Target, a cupredoxin domain-containing protein from Hoeflea: MSSITRRQFGGVLAAGCAGLLLGAREGRAATTHQIEIKSFHFKPERLVIKAGDTVEWVNHDIAPHTATADDKSWDTKTLRKNKSGSITFADAGTQTYYCKFHRKMVGEIIIE

Starting design, an antibody Fv: VH: QVQLQQPGAELVQPGTSVRLSCKASGYTFASNAMHWVKQRPGQGLEWIGEILPAIGRVNYNEKFKTKATLTVDKSSSTAYMQLSSLTSEDSAVYYCTRAGPGDIGSDYWGQGTLVTVSA VL: DIQMTQSPASLSASVGETVTITCRASGNTVYGVAWYQQKQGKSPQLLVYNKNNLADGVPSRFSGSESGTQYSLKINSLQPEDFGSYYCQHLGRRTDTFGSGTKLELK

This is the structural model for those sequences.
């Protein structure tokens, strides 16, 4: 039940920064989105988030599952029944992923 | 110790349907996907599709999506494939095969069922 | 869908020779390929998976390799029991496509 966080801080600051200059980091609260793992399915299978947001997977199945990036860049590790794991997505793009135990359990995170 | 038992042959008439069976033993049936593969005489292997027995989820090769129907009976540890609207193109050996742990390839194969569609 | 182009379609070789069979994927393969051997009149059997992992009971003269979208099966010092057909299989997100096969025959 560990989360792997990757963060990238931009050098660009919000235009209204009162003289503080810490990129978009200052003006935004990150959102945590939830994906349920149930019946060998990621629900929702496709999720759209903003860069800097966090996704939490919660396993409702008795069987163990993971959410593992197709390119292996991130992995929730094994989630047993009722356990959760989180990943923070710093960069825009599309992340496709799967369950290491059940290769055809697939999902997609679209980071805008 | 893992075994996938298939009947050796089925002789069927054109235009009918046939249901092929694959009885699994020696492992927990629900834990692994079951795949089906076609091989015409003297030809290569064609992946038909797979079924995850725990929930009945199926993925098909598009070529076979209207030809084949995959089901399971968990209580008897048996996978089934029904082939519909049979033609001579369906005469082949049909294998069931188990996806290995992590779904990394087919580690156990049935002996195959020879389906002959007679005129 | 990813297509797997397997070559050669047939290959004649002598016992003791080393041969290589190749599959090329039409695009990136996320989960790689598996390799199978099928002896005449028998079911296919898994040889190699996940790059260069040998299935149980497969002799060490078999090896797999990957470079970009090209996948190779190498058989060192061919033995009489190695003649037969060989298939690669793409392990995809939705479908698992086989290559067209290579028939390895005794010269």
């Amino acid at each position: 039940m560990s989360s792997i966080t990757r963060r990238q801080f931009g050098g660009v600051l919000a235009a209204g920064c009162a003289g503080l200059l810490l990129g978009a980091r200052e003006g935004r609260a990150a959102t945590t989105h939830q994906i349920e793992i149930k019946s060998f399915h990621f629900k929702p299978e496709r999720l759209v988030i903003k860069a800097g947001d966090t996704v939490e997977w919660v396993n409702h199945d008795i069987a163990p599952h993971t959410a593992t990036a197709d390119d292996k860049s991130w992995d929730t590790k094994t989630l047993r029944k009722n356990k959760s794991g989180s990943i923070t997505f710093a960069d825009a793009g599309t992340q496709t992923y799967y369950c290491k135990f059940h290769r055809k359990m697939v999902g997609e995170i679209i980071i805008e | 110790q893992v075994q996938l038992q298939q009947p050796g042959a089925e002789l069927v008439q054109p235009g009918t349907s046939v249901r092929l069976s694959c009885k699994a033993s020696g492992y927990t049936f629900a834990s692994n996907a079951m795949h089906w593969v076609k091989q015409r005489p003297g030809q290569g292997l064609e992946w038909i599709g797979e079924i995850l027995p725990a929930i009945g989820r199926v993925n098909y090769n598009e070529k076979f999506k209207t030809k084949a129907t995959l089901t399971v009976d968990k209580s008897s540890s048996t996978a089934y494939m029904q082939l519909s609207s049979l033609t001579s193109e369906d005469s082949a050996v049909y294998y069931c095969t188990r996806a290995g742990p992590g779904d990394i390839g087919s580690d156990y194969w049935g002996q195959g069922t020879l389906v002959t569609v007679s005129a | 869908d990813i297509q797997m182009t397997q070559s050669p379609a047939s290959l004649s070789a002598s016992v003791g020779e080393t041969v290589t069979i190749t599959c090329r994927a039409s695009g990136n393969t996320v989960y790689g390929v598996a390799w199978y051997q099928q002896k005449q009149g028998k079911s296919p059997q898994l040889l190699v998976y996940n790059k260069n992992n040998l299935a149980d009971g497969v002799p060490s003269r078999f090896s797999g390799s990957e470079s970009g979208t090209q996948y190779s099966l190498k058989i060192n010092s061919l033995q009489p029991e190695d003649f037969g057909s060989y298939y690669c299989q793409h392990l995809g997100r939705r479908t698992d496509t086989f290559g067209s096969g290579t028939k390895l025959e005794l010269k």

The site is a patch built from strands and loops. F40, I62, A63 and F101 offer greasy surface, K72, K100, R103 and K104 carry positive charge, and D70 and D71 form a small acidic spot. VH covers F40 through CDR-H2 (L52, A54, I55), with E50 paired to K104. VL brings R93 to D70, and its D96 reaches both R103 and K104. Numbering runs sequentially along each chain, so it won't match antibody schemes.

Nobody has measured binding here: every structure, contact and outcome below comes from a prediction model.

### VH S31F with VH A99E

S31 sits in CDR-H1 and A99 in CDR-H3. In the starting design neither has a steady contact with the target.

This design comes out ahead in the prediction, so both substitutions carry forward. F31 now lies against the target's I62 and A63, and its backbone hydrogen-bonds to H102. E99 forms a salt bridge with the target's R103. A likely reason is that each new side chain meets its own kind of surface, greasy on greasy and acid on base, though the pair can't be split into separate credits.

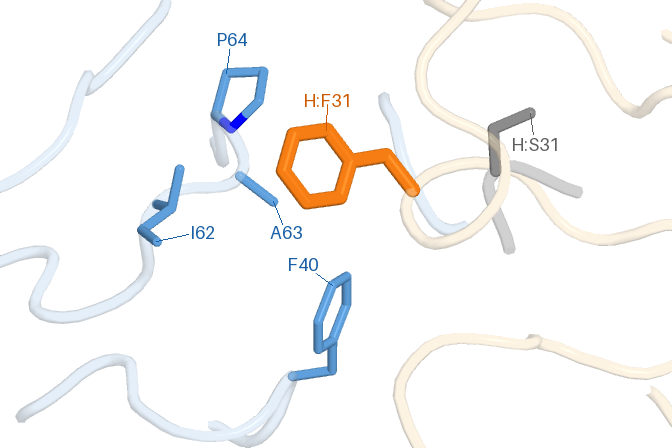
VH S31F beside target residues F40, I62, A63 and P64, with the old side chain in gray, the new one in orange and the target's residues in blue. Here and below, any dashes link polar atoms that lie close in one sampled model; the text goes by what most predictions agree on, which may be fewer bonds.

### VH A54I with VL G92T

A54, in CDR-H2, touches the target's F40. G92, in CDR-L3, has no side chain to offer, but its backbone hydrogen-bonds to the target's R103.

The predicted effect is negative, and the current lead stays. I54 still touches F40, while T92 loses the backbone hydrogen bond and keeps only slight contact with R103 and K104. Perhaps the bulkier threonine disturbs a close backbone approach, but the isoleucine could share the blame.

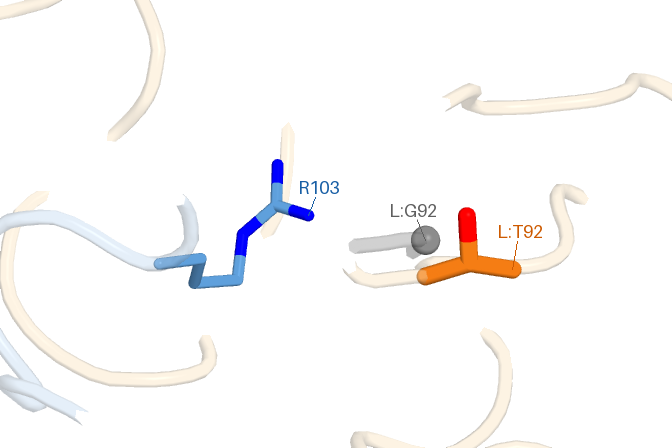
VL G92T next to the target's R103.

### VL Y31R

Y31, in CDR-L1, rests against the target's Y98 and R103, and its side chain hydrogen-bonds to the backbone of R103.

On its own, this substitution is predicted to be beneficial, and it joins the current lead. R31 keeps a side-chain hydrogen bond to the backbone of R103, adds a salt bridge with the target's D70, and hydrogen-bonds to K72 through its own backbone. The gain probably comes from placing positive charge beside acidic D70. It outweighs some losses elsewhere, including the salt bridge between VH E50 and the target's K104.

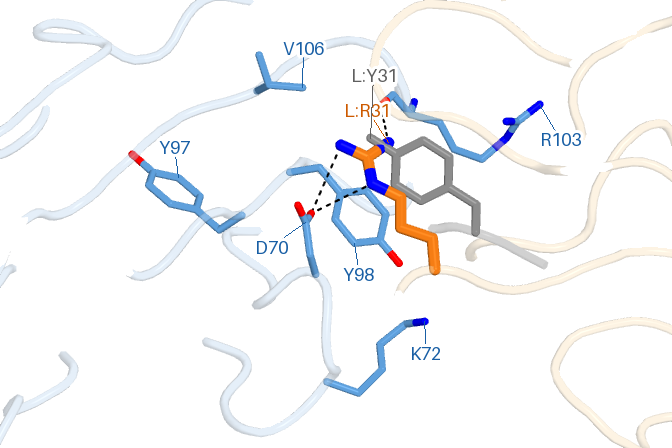
VL Y31R among target residues D70, K72, Y97, Y98, R103 and V106.

### VH F31Y with VL V30H

F31, carried forward from the first design, now touches F40, I62 and A63 on the target and keeps its backbone hydrogen bond to H102. V30, in CDR-L1, sits against D70.

The prediction calls this pair neutral, so the current lead is unchanged. Y31 holds on to F40, A63 and the H102 hydrogen bond but drops I62; H30 still sits against D70. Tyrosine is aromatic like phenylalanine, which may be why so little shifts.

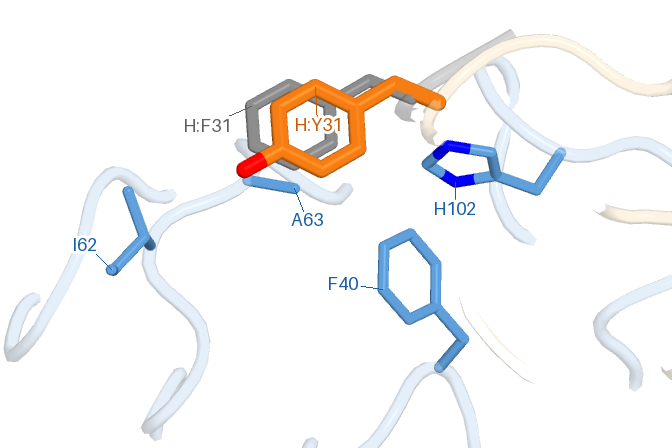
VH F31Y with target residues F40, I62, A63 and H102.

### VH P101L with VL G92R

P101, in CDR-H3, lies against the target's F101. G92 now has only light contact with R103 and K104.

This design falls far behind the current lead and is dropped. L101 still covers F101, and R92 touches the same two residues as lightly as glycine did, so the contacts don't explain such a large drop. One possibility is that R92 puts extra positive charge next to the target's own R103 and K104.

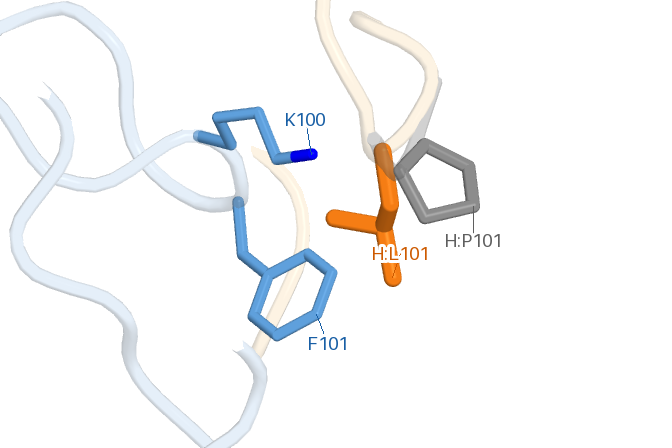
VH P101L beside target residues K100 and F101.

### VH D103N with VL N50L

VH D103, in CDR-H3, is busy in the current lead. It forms a salt bridge with the target's K72, hydrogen-bonds to Y98, lies against Y98 and K100, and pairs backbone to backbone with K100. N50, in CDR-L2, only grazes K72.

The predicted effect is strongly negative, and neither substitution is kept. N103 retains the backbone pairing and touches Y98, but the salt bridge and the Y98 hydrogen bond are gone. L50 has no steady contact at all. Asparagine is close to aspartate in size but carries no charge, so the lost attraction to K72 is a reasonable suspect.

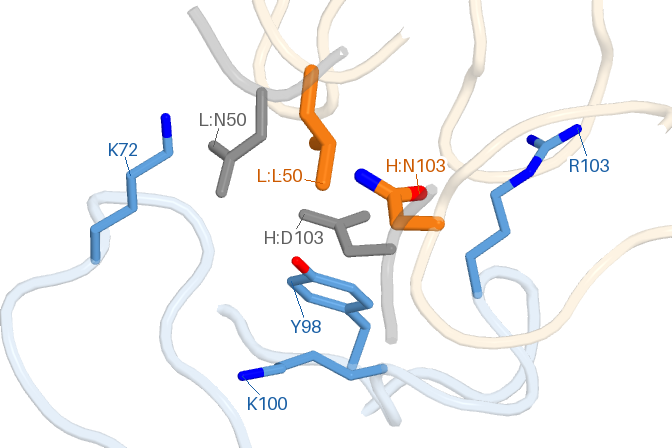
VH D103N and VL N50L near target residues K72, Y98, K100 and R103.

### VH D103G with VL R94M

The same aspartate changes again, this time to glycine. Its partner, R94 in CDR-L3, has slight contact with the target's K104.

The design comes out far behind in the prediction, and the current lead stands. G103 keeps only the backbone pairing with K100. M94 actually gains contact with K104, including a backbone hydrogen bond, and VH E50 regains its salt bridge there. Those gains don't compensate, plausibly because glycine has no side chain to reach K72 or Y98.

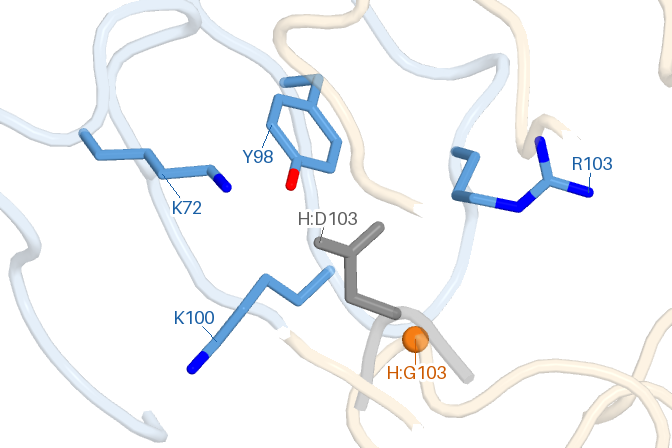
VH D103G near target residues K72, Y98, K100 and R103.

### VH D103S with VL G92D

Serine now replaces VH D103, giving up the charge but keeping a small polar group. Alongside it, G92, with its light touch on R103 and K104, becomes aspartate.

This pair is predicted to be highly deleterious, so it goes no further. S103 keeps the backbone pairing with K100 and adds a side-chain hydrogen bond to that residue's backbone, while D92 makes a backbone hydrogen bond to R103. As with asparagine and glycine, the salt bridge to K72 is missing, and that may matter most.

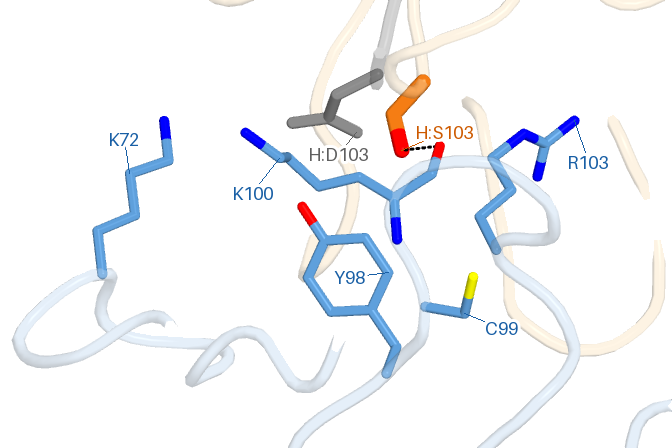
VH D103S near target residues K72, Y98, C99, K100 and R103.

### VL V30N

V30 rests against the target's D70. Here it changes alone, to a polar side chain.

The predicted effect is neutral, and the valine stays. N30 touches D70 and also D71. Since a greasy and a polar residue do equally well, this spot probably asks little of the side chain.

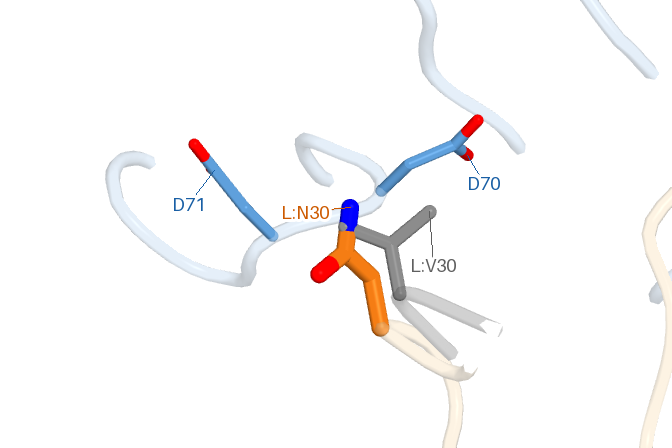
VL V30N beside target residues D70 and D71.

### VH I55Q with VL R94K

I55, in CDR-H2, lies against the target's F40. R94 still has only slight contact with K104.

In the prediction, this design comes out behind the current lead. Q55 leaves F40 and instead touches and hydrogen-bonds to H41, while K94 behaves much as R94 did. Swapping a greasy side chain for a polar one next to F40 is the likelier cost, though the two substitutions weren't separated.

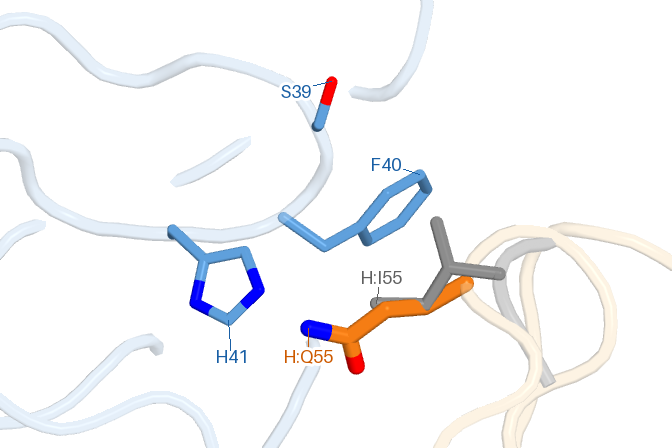
VH I55Q with target residues S39, F40 and H41.

### VL G92A with VL T95P

Both positions are in CDR-L3. G92 has light contact with R103 and K104, and T95 has light contact with K104.

The pair is predicted to be deleterious, and the current lead holds. A92 keeps the same faint contacts, whereas P95 loses its own. Elsewhere, VL R31 loses its backbone hydrogen bond to K72 and VH E50 regains its salt bridge with K104. These mixed changes don't clearly explain the result.

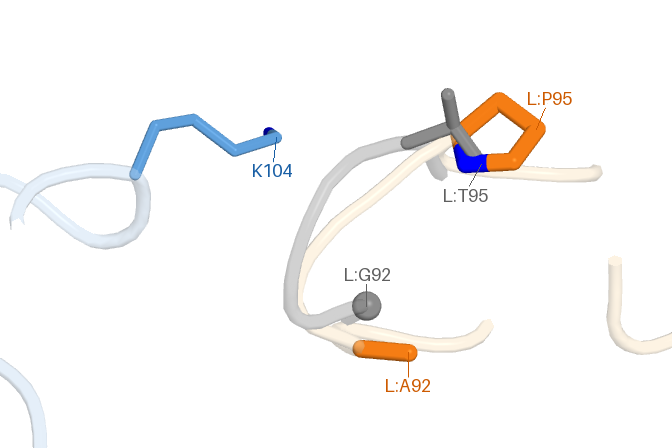
VL G92A and VL T95P near the target's K104.

### VH E99F with VL D96N

These two acids both face the target's R103. E99 forms a salt bridge with it and hydrogen-bonds to its backbone; D96 forms salt bridges with R103 and K104.

The predicted effect is strongly negative, so both acids remain. F99 still lies against R103 but can't pair with its charge, and N96 keeps only slight contact with K104. Removing two negative charges from such a basic patch is the probable cause.

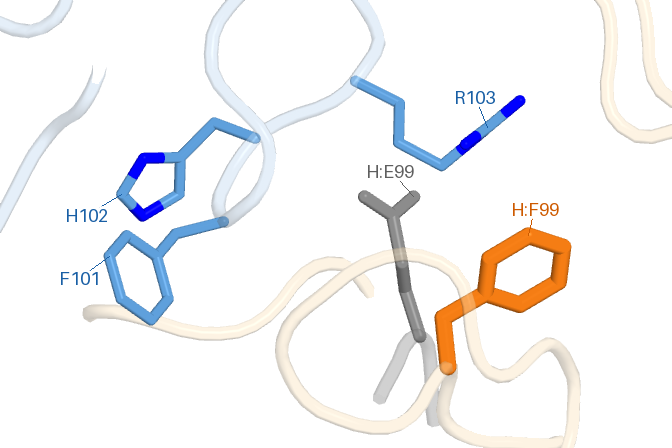
VH E99F beside target residues F101, H102 and R103.

### VH R57K

R57, in CDR-H2, lightly touches the target's F40, K104 and M105. Lysine keeps the positive charge.

Even so, this single substitution comes out behind in the prediction, and arginine stays. K57 keeps only a faint contact with K104, and VH F31 loses its contact with F40. Charge alone evidently isn't what counts here; the different size and shape of arginine may be.

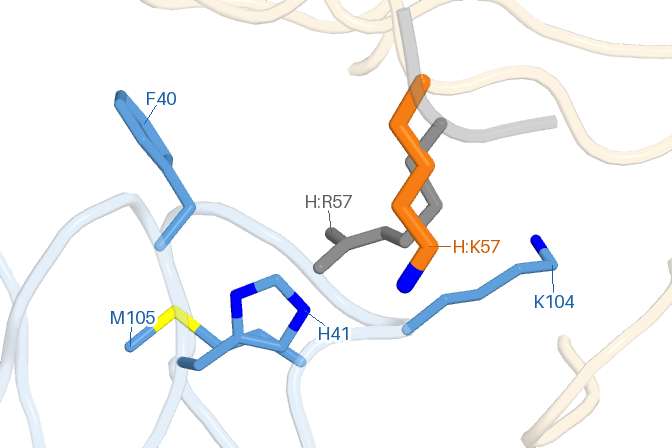
VH R57K with target residues F40, H41, K104 and M105.

### VL G92Q with VL D96W

G92 again has light contacts, and D96 again holds its salt bridges with R103 and K104.

This design lands far behind the current lead and is set aside. Q92 makes a backbone hydrogen bond to R103, and W96 lies against R103, but both salt bridges from position 96 are gone. Tryptophan offers bulk where the target presents charge, which fits the drop.

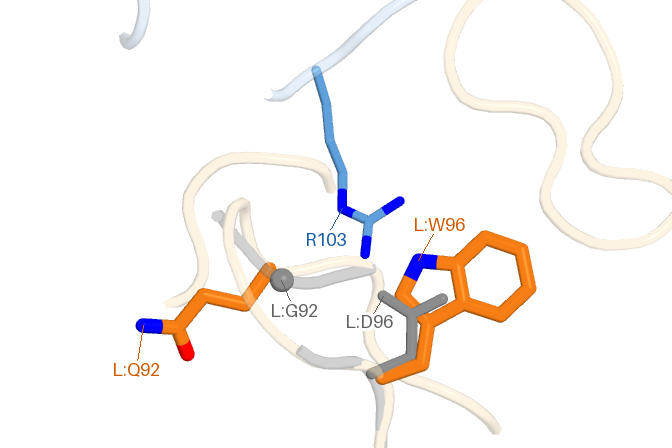
VL D96W and VL G92Q at the target's R103, with the old binder laid onto the new pose.

### VH G102L with VL D96E

G102, in CDR-H3, has slight contact with the target's K100 and F101. D96 is the same salt-bridging acid, now exchanged for a longer one.

The design comes out ahead in the prediction, and both substitutions join the lead. L102 lies against F101 and pairs backbone to backbone with K100, E96 keeps both salt bridges, and G92 gains a backbone hydrogen bond to K104. The new greasy contact with F101 is a plausible source of the gain, though the glutamate may contribute.

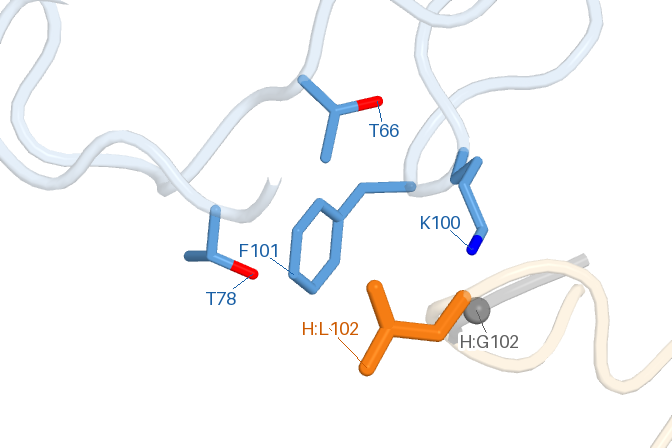
VH G102L near target residues T66, T78, K100 and F101.

### What this target wants from a binder

The best design overall carries VH S31F, A99E and G102L with VL Y31R and D96E, and is predicted to be far better than the start: VH: QVQLQQPGAELVQPGTSVRLSCKASGYTFAFNAMHWVKQRPGQGLEWIGEILPAIGRVNYNEKFKTKATLTVDKSSSTAYMQLSSLTSEDSAVYYCTREGPLDIGSDYWGQGTLVTVSA VL: DIQMTQSPASLSASVGETVTITCRASGNTVRGVAWYQQKQGKSPQLLVYNKNNLADGVPSRFSGSESGTQYSLKINSLQPEDFGSYYCQHLGRRTETFGSGTKLELK

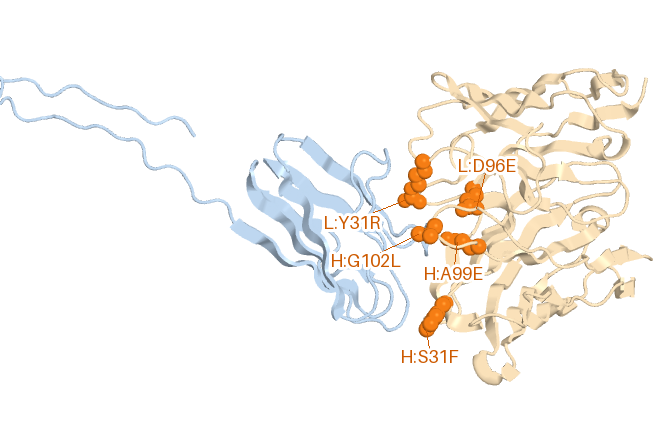
The whole final complex, with the target in pale blue, the binder in pale orange and the side chains that differ from the start as orange spheres.

The predictions favor matching each part of the site with its chemical complement. Around F40, I62 and A63, they favor an aromatic residue at VH 31, where phenylalanine and tyrosine come out alike, and a greasy one at VH 55. Leucine at VH 102 suits F101, with the caveat that it arrived alongside VL D96E.

The basic patch calls for acids. VH E99 and an acid at VL 96 answer R103, and the latter also reaches K104; designs that lose the charge at VL 96 fall far behind. VH D103 pairs with K72, and asparagine, glycine and serine there all coincide with large predicted losses, each time with a VL partner changed too. On the acidic side, VL R31 suits D70, the clearest single gain because it was tested alone.

Keep VH R57, since even lysine is predicted to be worse. Leave VL G92 as glycine: all five replacements sit in designs that fall behind, though never alone. VL V30 is tolerant and a poor place to look for gains. Above all, avoid trading away acids that face K72, R103 and K104, even for side chains that still make contact.